Q: What is the target, and where does the binder sit on it?

A: The target is YuzD, a putative disulfide oxidoreductase from Bacillus subtilis, and the binder is a nanobody modelled against a patch of its helices and loops. All structures and outcomes here are computed, not measured in a laboratory.

Q: The target sequence is: MMKPVMLSVYGAENVCASCVNMPTAKDTYEWLEAALKRKYPNQPFEMQYIDIHEPPDNEHAKELAEKIRNDEYFYPLVLVEDKIVGEGNPKLKDVYEEMEKHGYTENR

The starting nanobody is: QVQLVESGGGLVQAGGSLRLSCAASGFTFDDYLMAWFRRAPGKEREFVAAIFWDVGYTFYTDSVKGRFTISRDHAKNTVSLQMNSLRPEDTAVYYCAALENASMAVREEEYDYWGQGTRVTVSA

The two are predicted to dock like this:
Amino acid sequence: MMKPVMLSVYGAENVCASCVNMPTAKDTYEWLEAALKRKYPNQPFEMQYIDIHEPPDNEHAKELAEKIRNDEYFYPLVLVEDKIVGEGNPKLKDVYEEMEKHGYTENR
Amino acid sequence: QVQLVESGGGLVQAGGSLRLSCAASGFTFDDYLMAWFRRAPGKEREFVAAIFWDVGYTFYTDSVKGRFTISRDHAKNTVSLQMNSLRPEDTAVYYCAALENASMAVREEEYDYWGQGTRVTVSA
């Protein structure tokens, strides 16, 4: 592996009005981080949490945050690099498959 | 096939403790989410707690945070729910559930396998 991949989790503090007691996008960030560190303990990766109301100063993140605010995507929105692997809470196997396309291998 | 069998239910006084156990068999659970749900008399089944089987990450419904602890034992193939500071409103049939290909899931329709349930009664 020559370069760590970036995983991005887009979300907000308030998931939705009808989702009382539902996991948050930060919960999704936390469990993905734990799962990936467990699965690939010797293969570094980077993660970022992007608040859709305060996106970082780059065009791609601003565009995705705006689309989520405009209900064009469901959140949490999860990406591996530029590929959406989860619109809503992702399935672990889908995240693992995309990581492995980037050269990650399971450490048994 | 995955089979889940709950045990440990019973009658307990308010403020007391009880530990539920769920024995799992038919097992290749690396990517499973394991959970407890409960159904109080006259109500729909509701989420209580879950644990990612492999990584051990846990999450809870708000009404049980700080009182209930979910855990798993890889050697025994069990999931447990330690229930402390029990209240009469915790009275319910408690169900063990499993979701193949784990995700953050709190809705009963998302889960693939269910146990038969174990009854917990908390008296005032």

Numbering each chain sequentially, with no antibody scheme, which residues form the site?

A: The target's helices supply D27, E30, W31, A34, A35, R38, K39, L92, K93 and Y96. Its loops add V20 to P23 and N89 to K91.

Q: How does the nanobody fare with Y57F in CDR2 and N101D in CDR3?

A: This candidate outperforms the start in silico and becomes the baseline. Without its hydroxyl, F57 loses a hydrogen bond to target E30 but still lies against E30 and W31. D101 gives up a bond to the backbone of target K93 while staying beside K91 and K93. Negative charge may suit those lysines, though neither mutation is isolated.

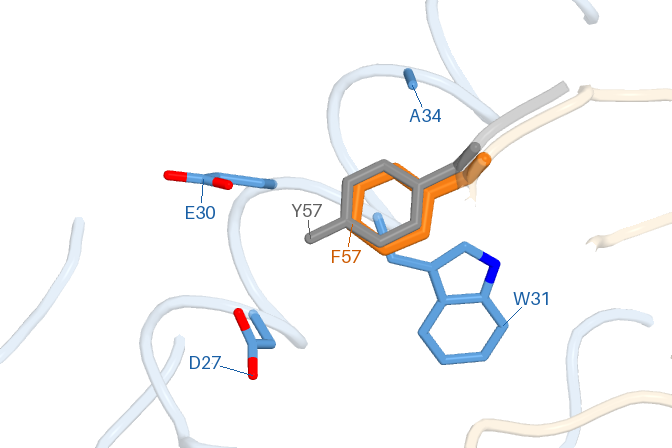
Y57F, with the old side chain gray, the new one orange, and target D27, E30, W31 and A34 blue. Here and below, any dashes link polar atoms that lie close in one sampled model; the text follows the consensus of the predictions, so the two can differ.

Q: What about V55F in CDR2 with L99A in CDR3?

A: The pair underperforms the baseline. F55 keeps valine's contacts with target A34, A35 and R38 and adds W31 and L92, but binder D101 leaves target K93. Position 99 has no steady target contact before or after, so the contacts offer no clear explanation.

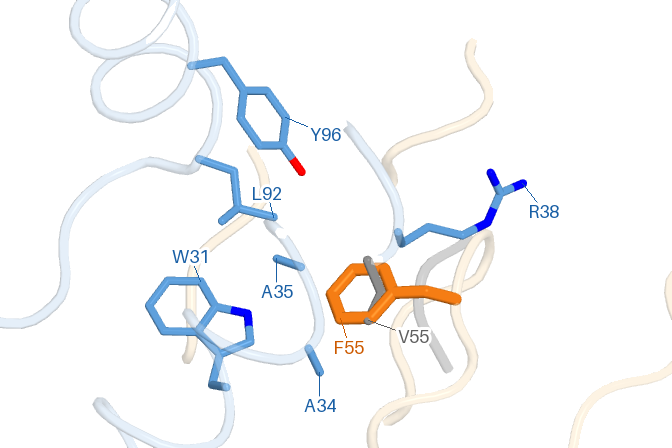
V55F among target W31, A34, A35, R38 and L92.

Q: And F52K with V55M, both in CDR2?

A: This candidate underperforms by a wide margin, and no reliable pose emerges. F52 rests on target W31 in the baseline, so placing a charge against that ring is plausibly costly, although M55 may contribute.

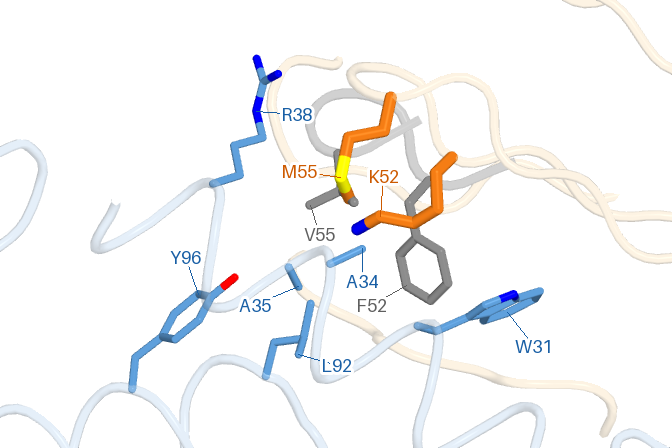
V55M and F52K with target W31, A34, A35, R38 and L92.

Q: What does V55F do alongside D101N?

A: It slightly outperforms the baseline, and both mutations carry forward. The larger ring again reaches target W31 and L92, N101 recovers its bond to the target's K93 backbone, and binder F52 regains target L92. Fuller hydrophobic coverage may help, and the earlier V55F setback may reflect the accompanying residues.

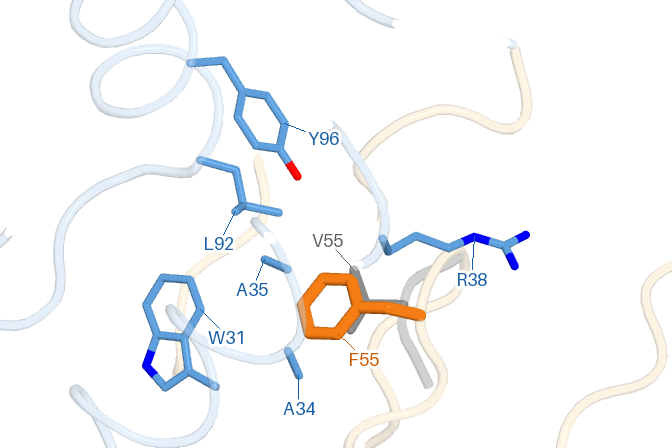
V55F beside target W31, A34, A35, R38 and L92.

Q: How do L99G and N101D compare?

A: They underperform in silico. Glycine removes a faint contact with target K91, and D101 only grazes target K91 and K93, without the backbone bond. Glycine could also make CDR3 too flexible.

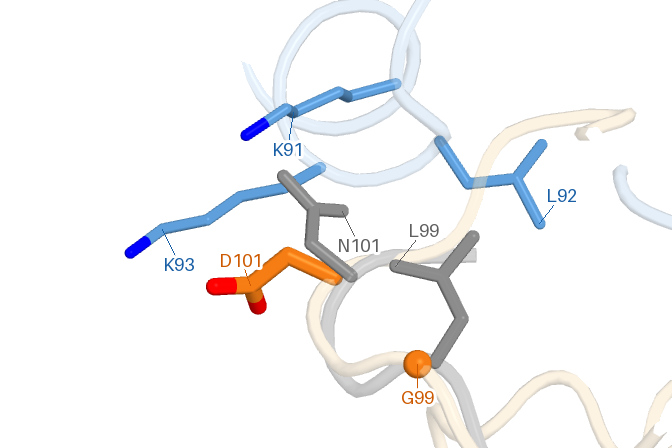
N101D and L99G with target K91, L92 and K93.

Q: What happens with D31W in CDR1 and S103D in CDR3?

A: The candidate underperforms heavily. The new tryptophan settles on target Y96, which aspartate only brushed. D103 forms a salt bridge with target K91 but lacks serine's hydrogen bonds to the N89 and P90 backbone. Binder F55 also leaves target L92. The new charge pair seemingly cannot repay these losses.

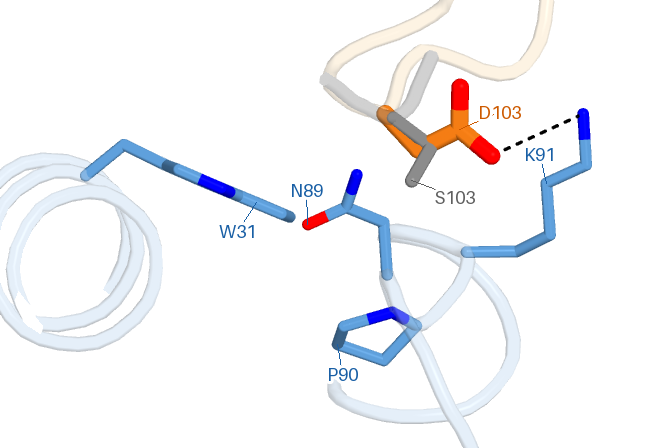
S103D near target W31, N89, P90 and K91.

Q: And F52W with N101Q?

A: Together they underperform by a large margin. W52 keeps target W31 but loses L92, and binder F55 loses both. The backbone bond to target L92 passes from binder A102 to Q101. The bigger side chains may disturb the fit of both loops.

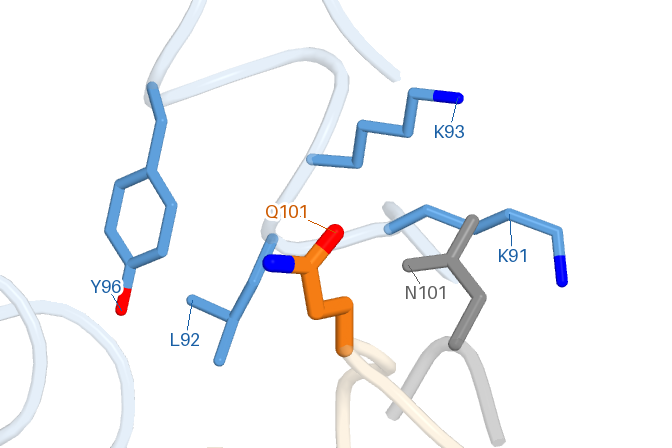
N101Q with target K91, L92, K93 and Y96.

Q: What of L99R with N101D?

A: This pair underperforms the baseline. R99 finds no steady partner on the target. D101 forms a salt bridge with target K91, but binder S103 loses that lysine and its bonds to the target's N89 and P90 backbone, perhaps the greater cost.

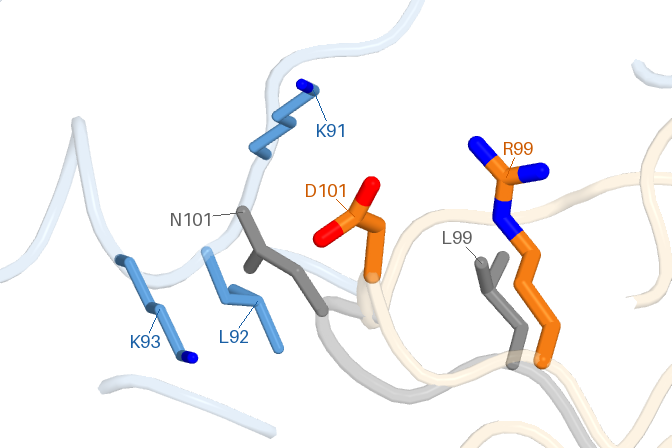
N101D and L99R with target K91, L92 and K93.

Q: How do D31F and N101W fare?

A: They underperform severely. Both rings touch target K93, and F31 also meets target Y96, but N101's backbone bond disappears, as does the salt bridge from binder D54 to target R38. Like charges also approach, probably unfavorably: binder D30 nears target E106, and binder R72 nears target R38.

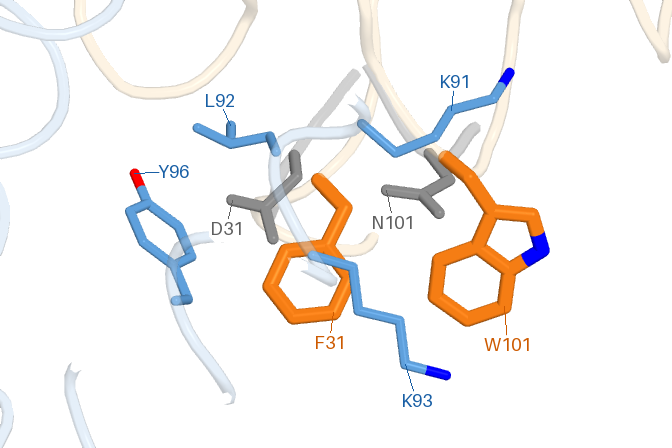
N101W and D31F with target K91, L92, K93 and Y96.

Q: What about F55K with F57Y?

A: The candidate greatly underperforms and cannot be placed on the target with confidence. Tyrosine 57 is accommodated in the starting design, so suspicion falls on K55, which puts a charge where phenylalanine covers a largely hydrophobic patch.

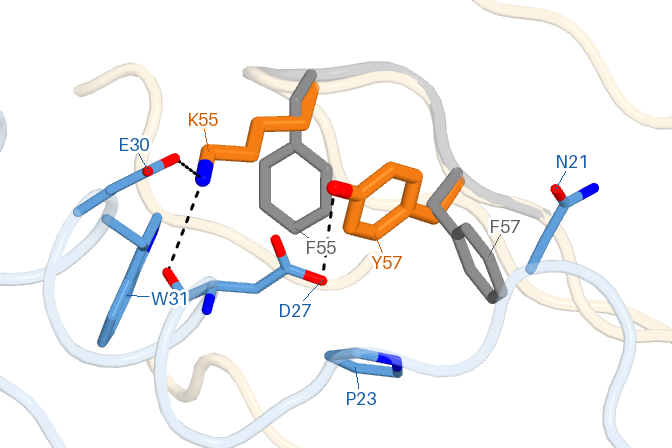
F55K and F57Y, with the old binder laid onto the new pose, near target N21, P23, D27, E30 and W31.

Q: And F52L with N101D?

A: These underperform in silico. Leucine retains target W31 and L92, yet binder F55 loses both and binder D54 loses its bridge to target R38. D101 is left with a backbone hydrogen bond to target K91. The ring at 52 may help position the rest of CDR2.

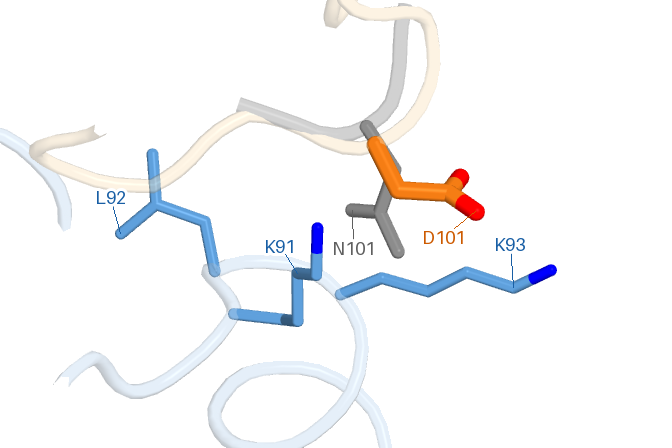
N101D beside target K91, L92 and K93.

Q: What does F52I with N101D give?

A: It gives a large underperformance. I52 touches target W31 but not L92, while binder F55 loses target L92 and binder F57 loses target E30. D101 keeps asparagine's contacts but approaches the like charge of target D94. Poorer packing and repulsion could both matter.

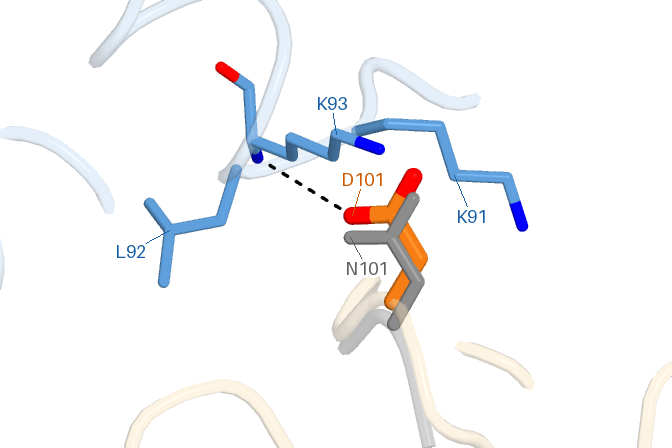
N101D with target K91, L92 and K93.

Q: And F52I with L99A?

A: This candidate also underperforms sharply. I52 again misses target L92, binder F55 loses target W31 and L92, and A99 lacks leucine's light touch on target K91. Similar damage with different partners suggests that branched isoleucine substitutes poorly for the flat ring.

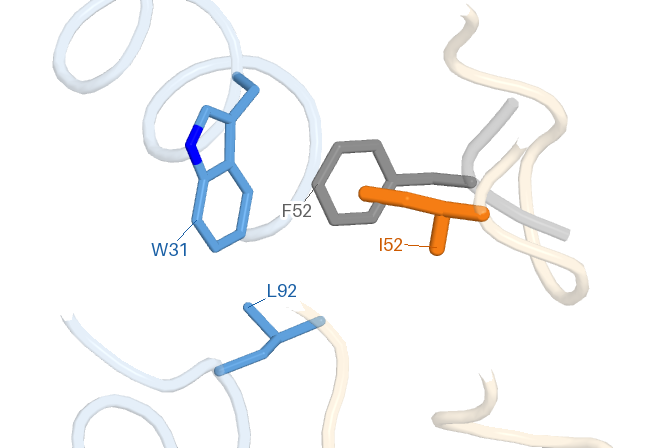
F52I beside target W31 and L92.

Q: How does F57Y with N101D compare?

A: It roughly ties with the baseline, which stays. Y57 restores the hydrogen bond to target E30, while D101 keeps target K91 and loses K93. The effects may cancel, or both may be small.

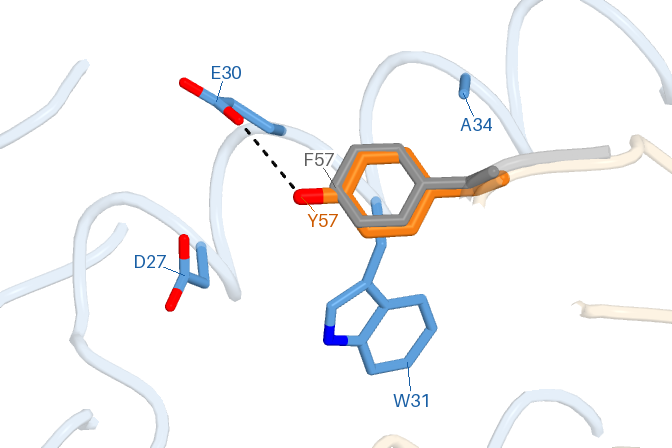
F57Y with target D27, E30, W31 and A34.

Q: What about L33V in CDR1 with N101D?

A: This candidate slightly outperforms in silico and becomes the baseline. D101 exchanges the backbone bond to target K93 for a salt bridge with it and still touches K91. Binder F59 gains target P23, while binder M104 loses target D27. Neither residue at 33 steadily contacts the target, so any contribution from valine is presumably indirect.

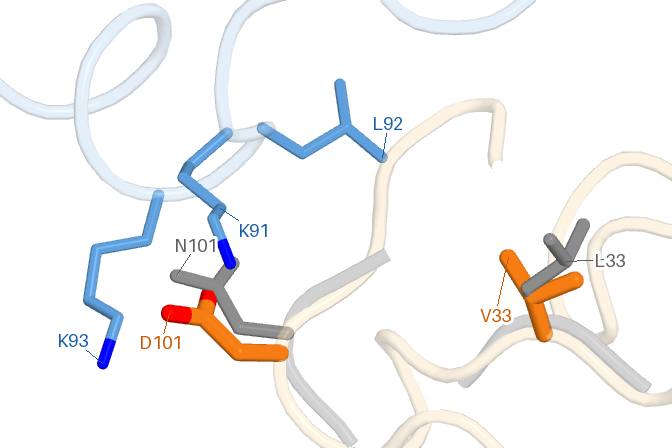
N101D and L33V with target K91, L92 and K93.

Q: What happens with F52I and F59I in CDR2?

A: They fall far below the baseline. I52 once more loses target L92, as does binder F55, and I59 lacks phenylalanine's contact with target P23. This strengthens the case against isoleucine at 52 without isolating it.

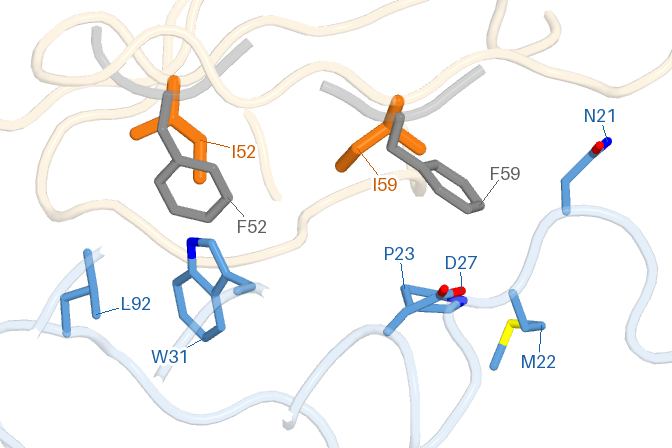
F52I and F59I with target N21, M22, P23, D27, W31 and L92.

Q: And F55P with M104N in CDR3?

A: The pair underperforms drastically, leaving no trustworthy pose. Proline removes the broad ring at 55 and constrains the backbone, while polar asparagine replaces a methionine lying against target P23, W31 and N89. Either could undermine the hydrophobic center.

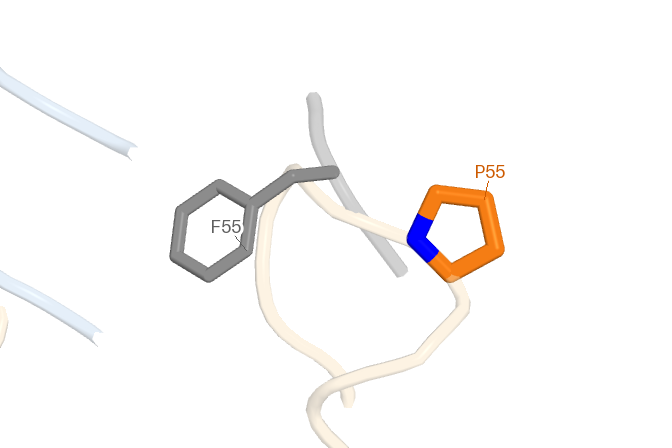
F55P, with the old binder laid onto the new pose and no target residue close enough to draw.

Q: How do F59N and the CDR3 mutation A102V fare?

A: They come out about level, so neither is kept. V102 preserves alanine's packing and backbone bond with target L92. N59 loses target P23, and binder S103 trades its two backbone bonds for another hydrogen bond to target N89. Both mutated positions appear to have some latitude.

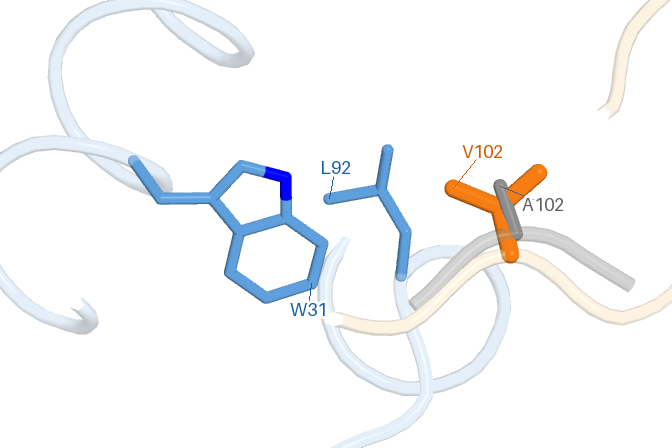
A102V beside target W31 and L92.

Q: What about F55L with D101Q?

A: This candidate underperforms by a lot, and its pose shifts. Of the patch that phenylalanine covers, L55 reaches only target A35. Q101 gives up the target lysines and takes over binder A102's backbone bond to target L92. Both changes could unseat the nanobody.

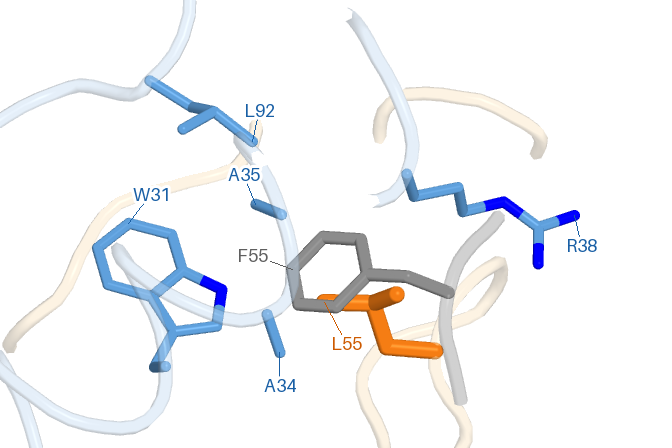
F55L with target W31, A34, A35, R38 and L92.

Q: Which design is best overall?

A: The one carrying L33V, V55F, Y57F and N101D. It far outperforms the start in silico, with a moderately confident predicted interface. Its sequence is: QVQLVESGGGLVQAGGSLRLSCAASGFTFDDYVMAWFRRAPGKEREFVAAIFWDFGFTFYTDSVKGRFTISRDHAKNTVSLQMNSLRPEDTAVYYCAALEDASMAVREEEYDYWGQGTRVTVSA

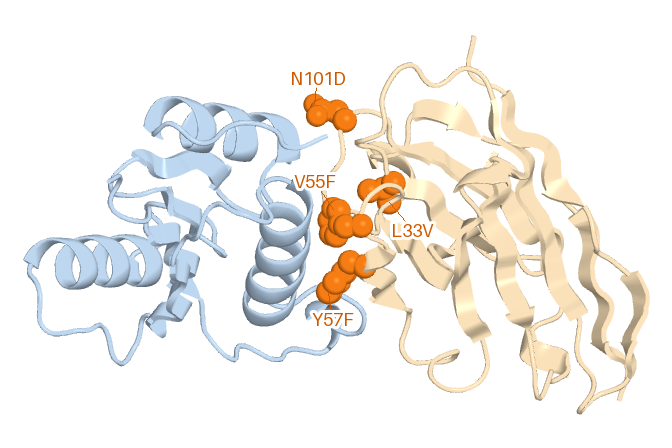
The final complex, with the target pale blue, the binder pale orange, and side chains that differ from the start as orange spheres.

Q: What does this target want from a binder?

A: The predictions favor aromatic cover over target W31 and L92. Binder F52 and F55 touch both, with F55 extending across target A34, A35 and R38, while binder M104 and a phenylalanine or tyrosine at 57 also meet target W31.

Around that center, the favored design pairs binder D54 with target R38 and uses small residues, A102 and S103, to bond with the target backbone at L92, N89 and P90. Binder position 101 suits aspartate or asparagine beside target K91 and K93, depending on the surrounding mutations.

Because mutations come in pairs, individual blame is an inference. Still, the predictions disfavor replacing F52, putting lysine, proline or leucine at 55, or enlarging 101 to glutamine or tryptophan. Candidates with aromatics at binder position 31, with S103D or with M104N also fare poorly, as does every one that replaces L99, even though that leucine hardly reaches the target.